Designing a minibinder against a Microviridae nonstructural protein

The target is a nonstructural protein from unclassified Microviridae, or possibly one domain of it.

Target sequence: MIIVSIKDLVADSFFEPKISANEAAAKRDFKLITTQPSDSLLYQRAEDFQMWKLGTWDNRTGTITMEPKLLEQGVKNDLRKQN

Starting design: GLRERKRRLIEEARRRLLARAPEIVGKSDEEVRAILRVKALQRLFRLLSEGEKEIFYELYYGFEDKVLAAVGSEAEIRRLIDDFARAMERELVS

This is the structural model for those sequences.
Amino acid sequence: MIIVSIKDLVADSFFEPKISANEAAAKRDFKLITTQPSDSLLYQRAEDFQMWKLGTWDNRTGTITMEPKLLEQGVKNDLRKQN
Amino acid sequence: GLRERKRRLIEEARRRLLARAPEIVGKSDEEVRAILRVKALQRLFRLLSEGEKEIFYELYYGFEDKVLAAVGSEAEIRRLIDDFARAMERELVS
Repeated sequence: MIIVSIKDLVADSFFEPKISANEAAAKRDFKLITTQPSDSLLYQRAEDFQMWKLGTWDNRTGTITMEPKLLEQGVKNDLRKQN
Repeated sequence: GLRERKRRLIEEARRRLLARAPEIVGKSDEEVRAILRVKALQRLFRLLSEGEKEIFYELYYGFEDKVLAAVGSEAEIRRLIDDFARAMERELVS
């Protein structure tokens, strides 16, 4: 399992970390959040957010290994569809 | 105290943004957004309560939108920077 977090480029800070099964699952979840129309900044300003892997979580040994890696850069949405 | 630290960071952000205002003229939206992300704002953000962070986002993105709409006018960009700094001091320093 991996530890992931969304980075806010404006604040230069990370959201609360979460556990994801793998990188593909984390990327899919980030894409859904950043492309699903809503009032959230994650949709409205998706280009200011990134999905990061922070490391790995081994639930058999309780081991955390730090391996920071950019997984996905947010992409600006076409907000005209909202109107 | 906390108020004085916020005030100093707001003034530093204003100063750094004003120094970069000439560079904003003629830049792409992406380049402008990168210029506006000065470190003093990031440091200020870390001092804010949850309610103040929501206010910060409203002020910052309102400011960003106006700067992106400023059509090649360094003077207007400078005015927008000063307005933003005053708004931050009014809303975030309490």

The 94-residue binder meets the target mainly through helices 3 and 4 and a nearby loop. It covers the target's strand and loop from Asp8 to Asp12, along with target Leu41, Arg45 and Asp48. All structures and binding effects here are computed, not measured. Each candidate mutates the binder and is compared with the parent, the best design so far.

1. What do Arg46Lys in helix 3 and Tyr61Asp in helix 4 do? Prediction: The modelled interaction gets weaker, and no reliable pose emerges. The parent's Arg46 forms a salt bridge and a backbone hydrogen bond with target Asp12. Tyr61 packs against target Val10, Leu41, Arg45 and Asp48, also hydrogen-bonding to Asp48. Aspartate would remove that ring and bring like charges together, though either mutation could be responsible.

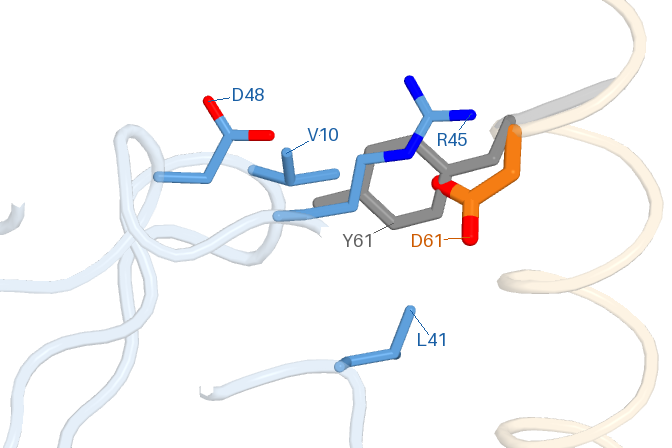
Tyr61Asp is overlaid on the parent's pose, with the old side chain gray, the new one orange, and target Val10, Leu41, Arg45 and Asp48 blue. Throughout, dashed lines are the polar contacts of just the one model drawn; a bond that most other predictions lack is treated as absent in the text.

2. How does Lys53Arg in helix 4 fare? Prediction: It comes out ahead and becomes the parent. Neither side chain touches the target consistently. Binder Arg33 gains packing against target Glu47, so the benefit may be indirect.

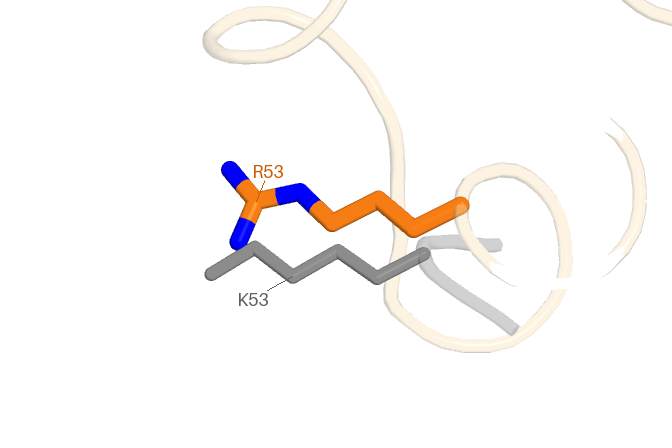
Lys53Arg is shown with no target residue close enough to draw.

3. What follows from Phe45Leu, Phe56Asn, Glu64Gln and Asp65Glu? Prediction: The effect is strongly negative, leaving the pose uncertain. In the parent, Phe45 rests on target Ala11, Phe56 grazes target Val10, and Glu64 and Asp65 both pair with target Arg45. Losing two rings and altering both salt bridges could each contribute.

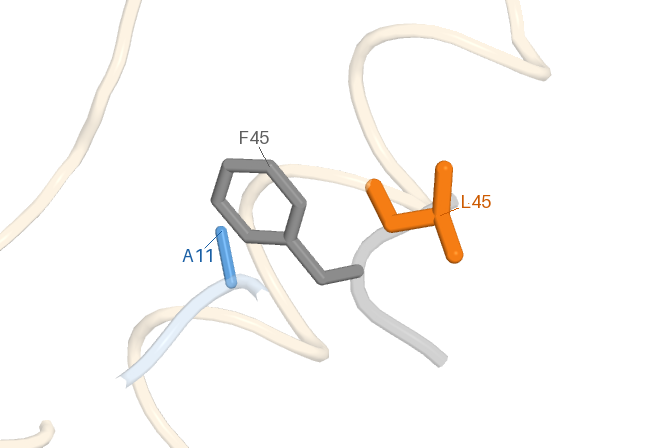
Phe45Leu is overlaid on the parent's pose beside target Ala11.

4. What about Phe56His with Tyr57Phe, neighbors in helix 4? Prediction: The pair falls far behind, with no dependable pose. Tyr57 packs against target Leu41 and hydrogen-bonds to target Asp8, a bond that phenylalanine's side chain cannot make. The more polar histidine near target Val10 may also matter.

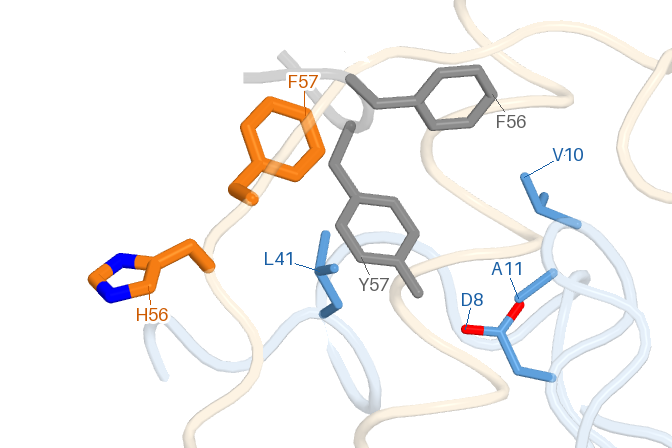
Tyr57Phe and Phe56His are overlaid on the parent's pose near target Asp8, Val10, Ala11 and Leu41.

5. What does Ile24Met in helix 1 do? Prediction: The modelled interaction gets much weaker, and the binder cannot be placed reliably. Ile24 has no lasting target contact, so the interface offers no explanation. The branched side chain may support the binder's own fold.

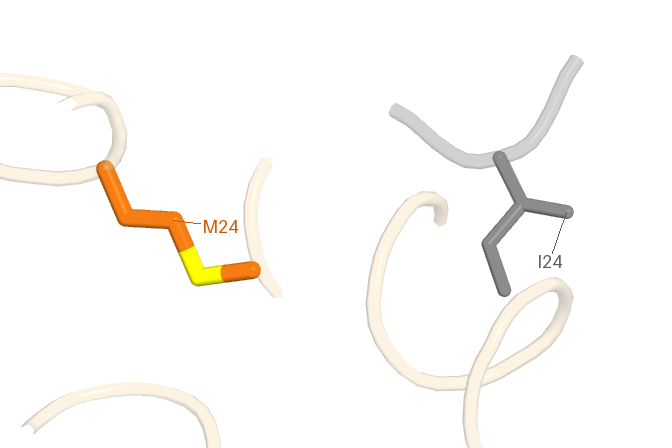
Ile24Met is overlaid on the parent's pose, with no target residue nearby.

6. How do Arg33Lys, Arg46Gln, Glu58His and Lys66Arg fare together? Prediction: They come out far behind, without a trustworthy pose. The parent's Arg33 and Arg46 form salt bridges with target Glu47 and Asp12, respectively, while Glu58 and Lys66 make no regular contact. Neutralizing position 46 is one plausible cause among several.

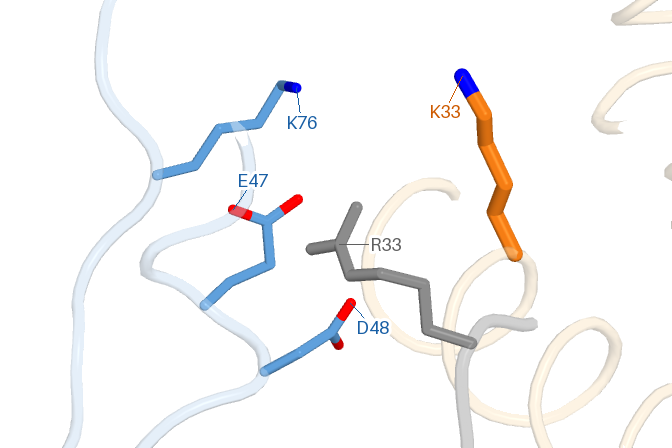
Arg33Lys is overlaid on the parent's pose near target Glu47, Asp48 and Lys76.

7. What happens with Arg37Lys in the loop and Gln42Arg in helix 3? Prediction: The modelled interaction is about the same, and the parent stays. Lys37 preserves the packing on target Leu9 and the salt bridge to target Asp48. Arg42 adds a salt bridge to target Asp12, and both Lys37 and Tyr57 reach target Val10. These extra contacts bring no net predicted gain.

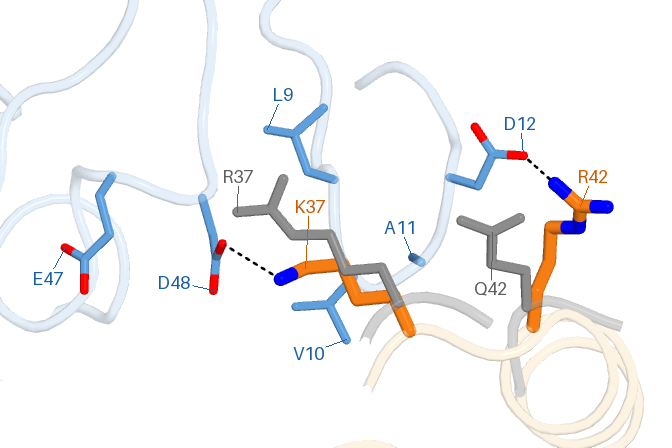
Arg37Lys and Gln42Arg are shown with target Leu9, Val10, Asp12 and Asp48.

8. What is the effect of Arg37Tyr, Phe56Tyr, Tyr57Ala and Tyr61Ala? Prediction: It is strongly negative, and no pose is well defined. Tyrosine cannot replace Arg37's salt bridge to target Asp48. The alanines remove both rings packed against target Leu41, along with their hydrogen bonds. Any of these losses could be costly.

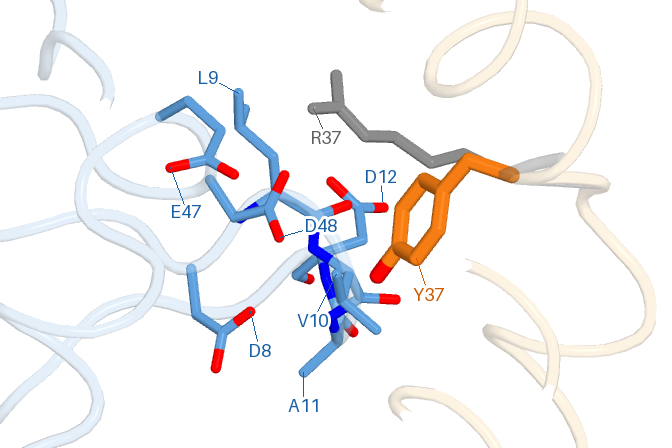
Arg37Tyr is overlaid on the parent's pose near target Leu9, Val10 and Asp48.

9. How do Phe45Met in helix 3 and Glu64Arg in helix 4 compare? Prediction: The modelled interaction gets much stronger, making this the parent. Glu64 paired with target Arg45 but sat near the acidic target residues Glu47 and Asp48. Arg64 bridges to both acids while lying near target Arg45, probably a favorable trade, although binder Arg33 loses its own bridge to Glu47. Met45 keeps contact with target Ala11 and, like Tyr57, gains target Val10, so neither mutation can take sole credit.

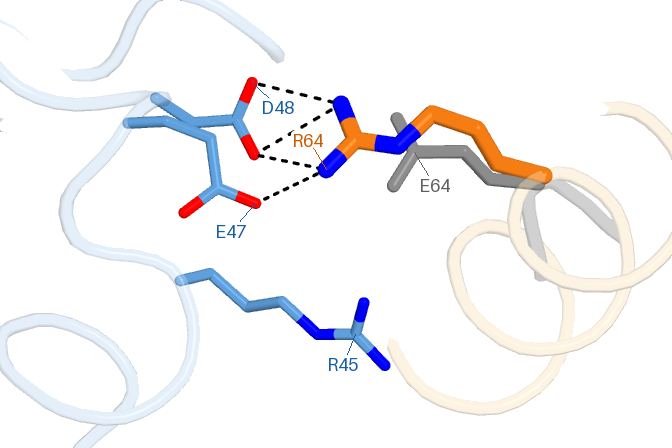
Glu64Arg is shown with target Arg45, Glu47 and Asp48.

10. What does Met45Arg do alone? Prediction: It lands far behind the parent. The new arginine still touches target Ala11 but loses target Val10. A charged side chain probably suits this small nonpolar patch poorly.

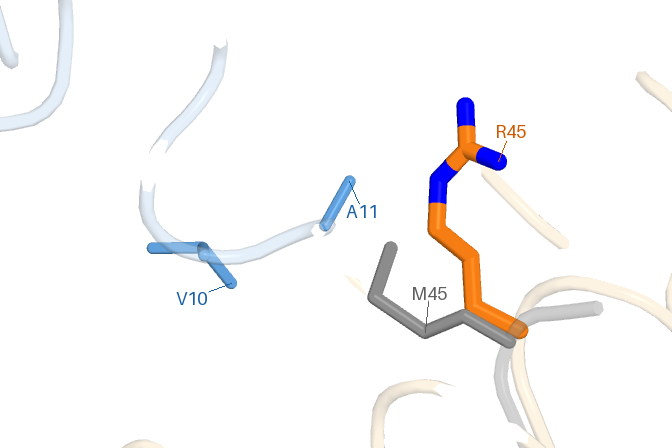
Met45Arg is shown with target Val10 and Ala11.

11. What comes of Gln42Tyr with Tyr61Glu? Prediction: The effect is sharply negative, with the pose unresolved. Gln42 lay against target Asp12, where a ring may fit badly. Glutamate would also replace Tyr61's broad packing with a negative charge beside target Asp48.

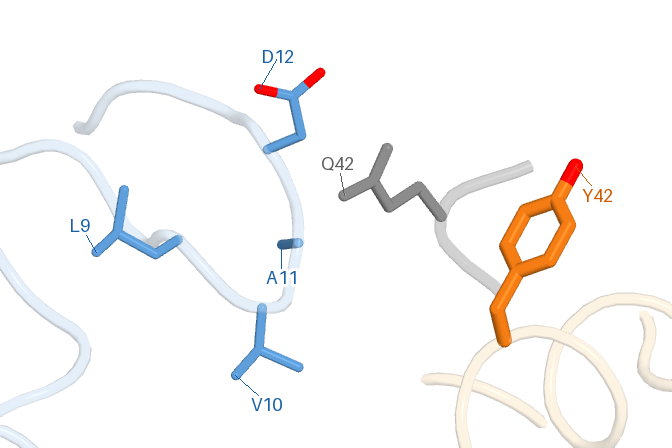
Gln42Tyr is overlaid on the parent's pose near target Leu9, Val10, Ala11 and Asp12.

12. How do Arg5Glu, Asp29Ala, Ala34Lys and Met45Trp fare? Prediction: The effect is positive, and all four pass into the new parent. Only position 45 touches the target consistently. Tryptophan keeps target Ala11 and reaches target Ser13, while both it and Tyr57 lose target Val10. The broad ring may cover this strand better, but the mutations in helices 1 and 2 could help indirectly.

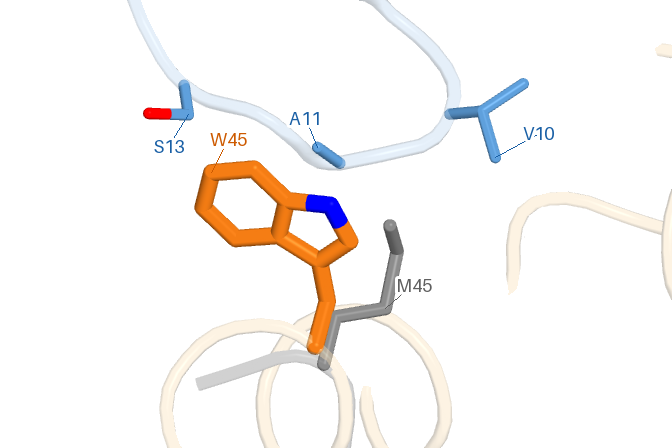
Met45Trp is shown with target Val10, Ala11 and Ser13.

13. What results from Arg37Phe and Tyr57Met? Prediction: The modelled interaction weakens greatly, and no convincing pose remains. Both replacements could still pack, but neither supplies the original polar link, from Arg37 to target Asp48 or from Tyr57 to target Asp8. Their separate costs are unknown.

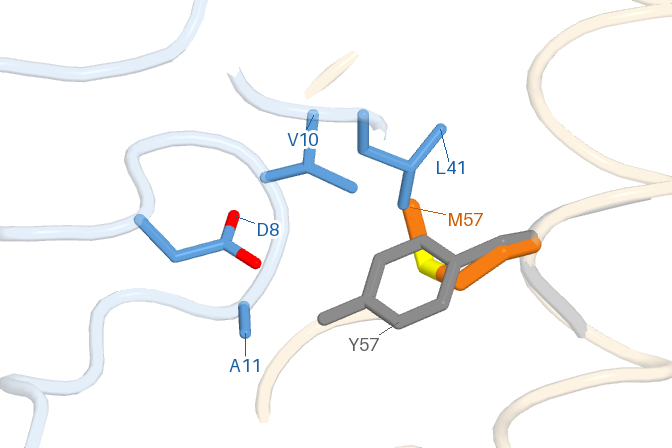
Tyr57Met is overlaid on the parent's pose near target Asp8, Val10, Ala11 and Leu41.

14. What does Tyr60Val in helix 4 do? Prediction: This candidate comes out behind. Tyrosine packs against target Val10, whereas valine only brushes it, suggesting that the position needs a longer reach.

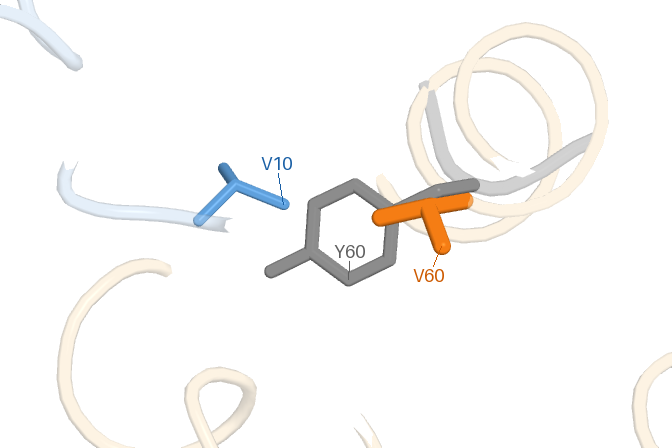
Tyr60Val is shown with target Val10.

15. What about Gln42Lys with Phe56Leu? Prediction: The modelled interaction gets weaker. Lys42 keeps target Asp12 but loses target Ala11, and Leu56 gives up a faint contact with target Val10. Trp45 shifts from target Ser13 to Val10. Arg37 also reaches Val10 and Arg46 gains a salt bridge to Asp12, apparently too little to compensate.

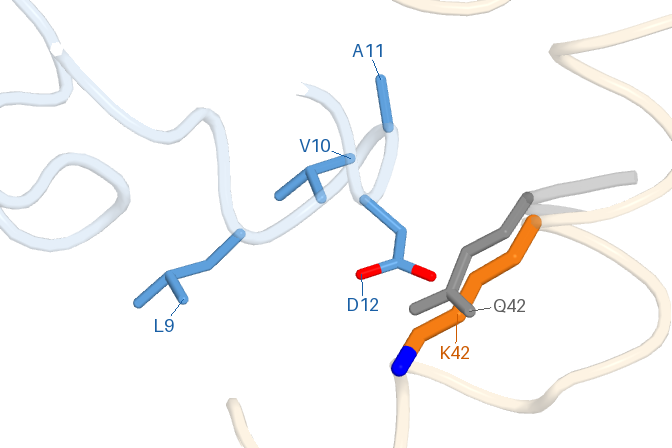
Gln42Lys is shown with target Leu9, Val10, Ala11 and Asp12.

16. How do Arg33Asn, Trp45Leu, Arg64His and Asp65Glu fare? Prediction: Together they fall far behind. His64 loses the salt bridges to target Glu47 and Asp48, and Glu65 scarcely reaches target Arg45. Leu45 trades target Ser13 for Val10, a contact Tyr57 gains and Tyr61 loses. Asn33 swaps packing on Glu47 for a hydrogen bond to Asp48. The missing salt bridges probably contribute, though no mutation is isolated.

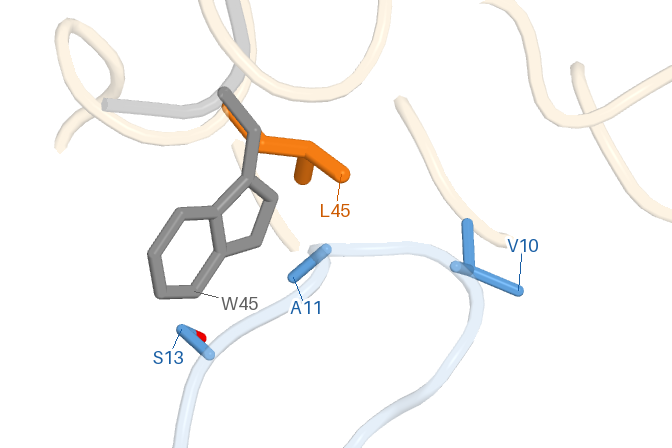
Trp45Leu is shown with target Val10, Ala11 and Ser13.

The best design is candidate 12, which carries Arg5Glu, Asp29Ala, Ala34Lys, Phe45Trp, Lys53Arg and Glu64Arg. It comes out far ahead of the start in the prediction, with a confidently modelled interface.

Final design: GLREEKRRLIEEARRRLLARAPEIVGKSAEEVRKILRVKALQRLWRLLSEGEREIFYELYYGFRDKVLAAVGSEAEIRRLIDDFARAMERELVS

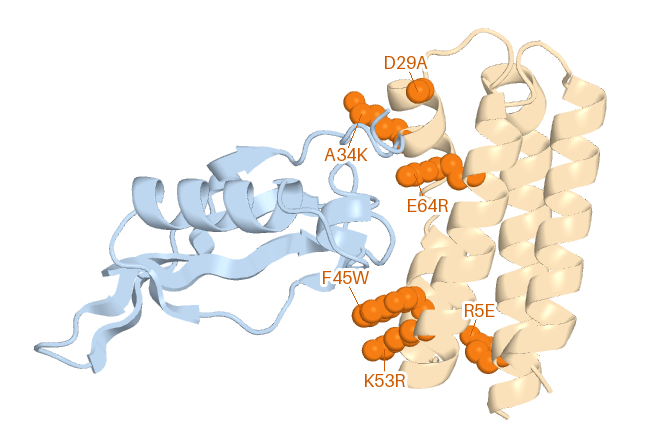
The final complex shows the target in pale blue, the binder in pale orange and the mutated side chains as orange spheres.

Against this target, the predictions favor large, uncharged side chains over its nonpolar patches: binder Trp45 (or methionine) at target Ala11, and Tyr60 at target Val10. They also favor keeping Tyr57 and Tyr61, which pack against target Leu41 and hydrogen-bond to Asp8 and Asp48, although neither was mutated alone.

Around that core, the favored designs place arginine or lysine at binder position 37 facing target Asp48, Arg64 facing Glu47 and Asp48, Arg46 and Gln42 beside Asp12, and Asp65 paired with target Arg45. Away from the interface, they keep Arg53 and Ile24. The predictions argue against arginine at binder position 45, a short side chain at 60 and, more tentatively, acids at 61 or nonpolar replacements at 37 and 57.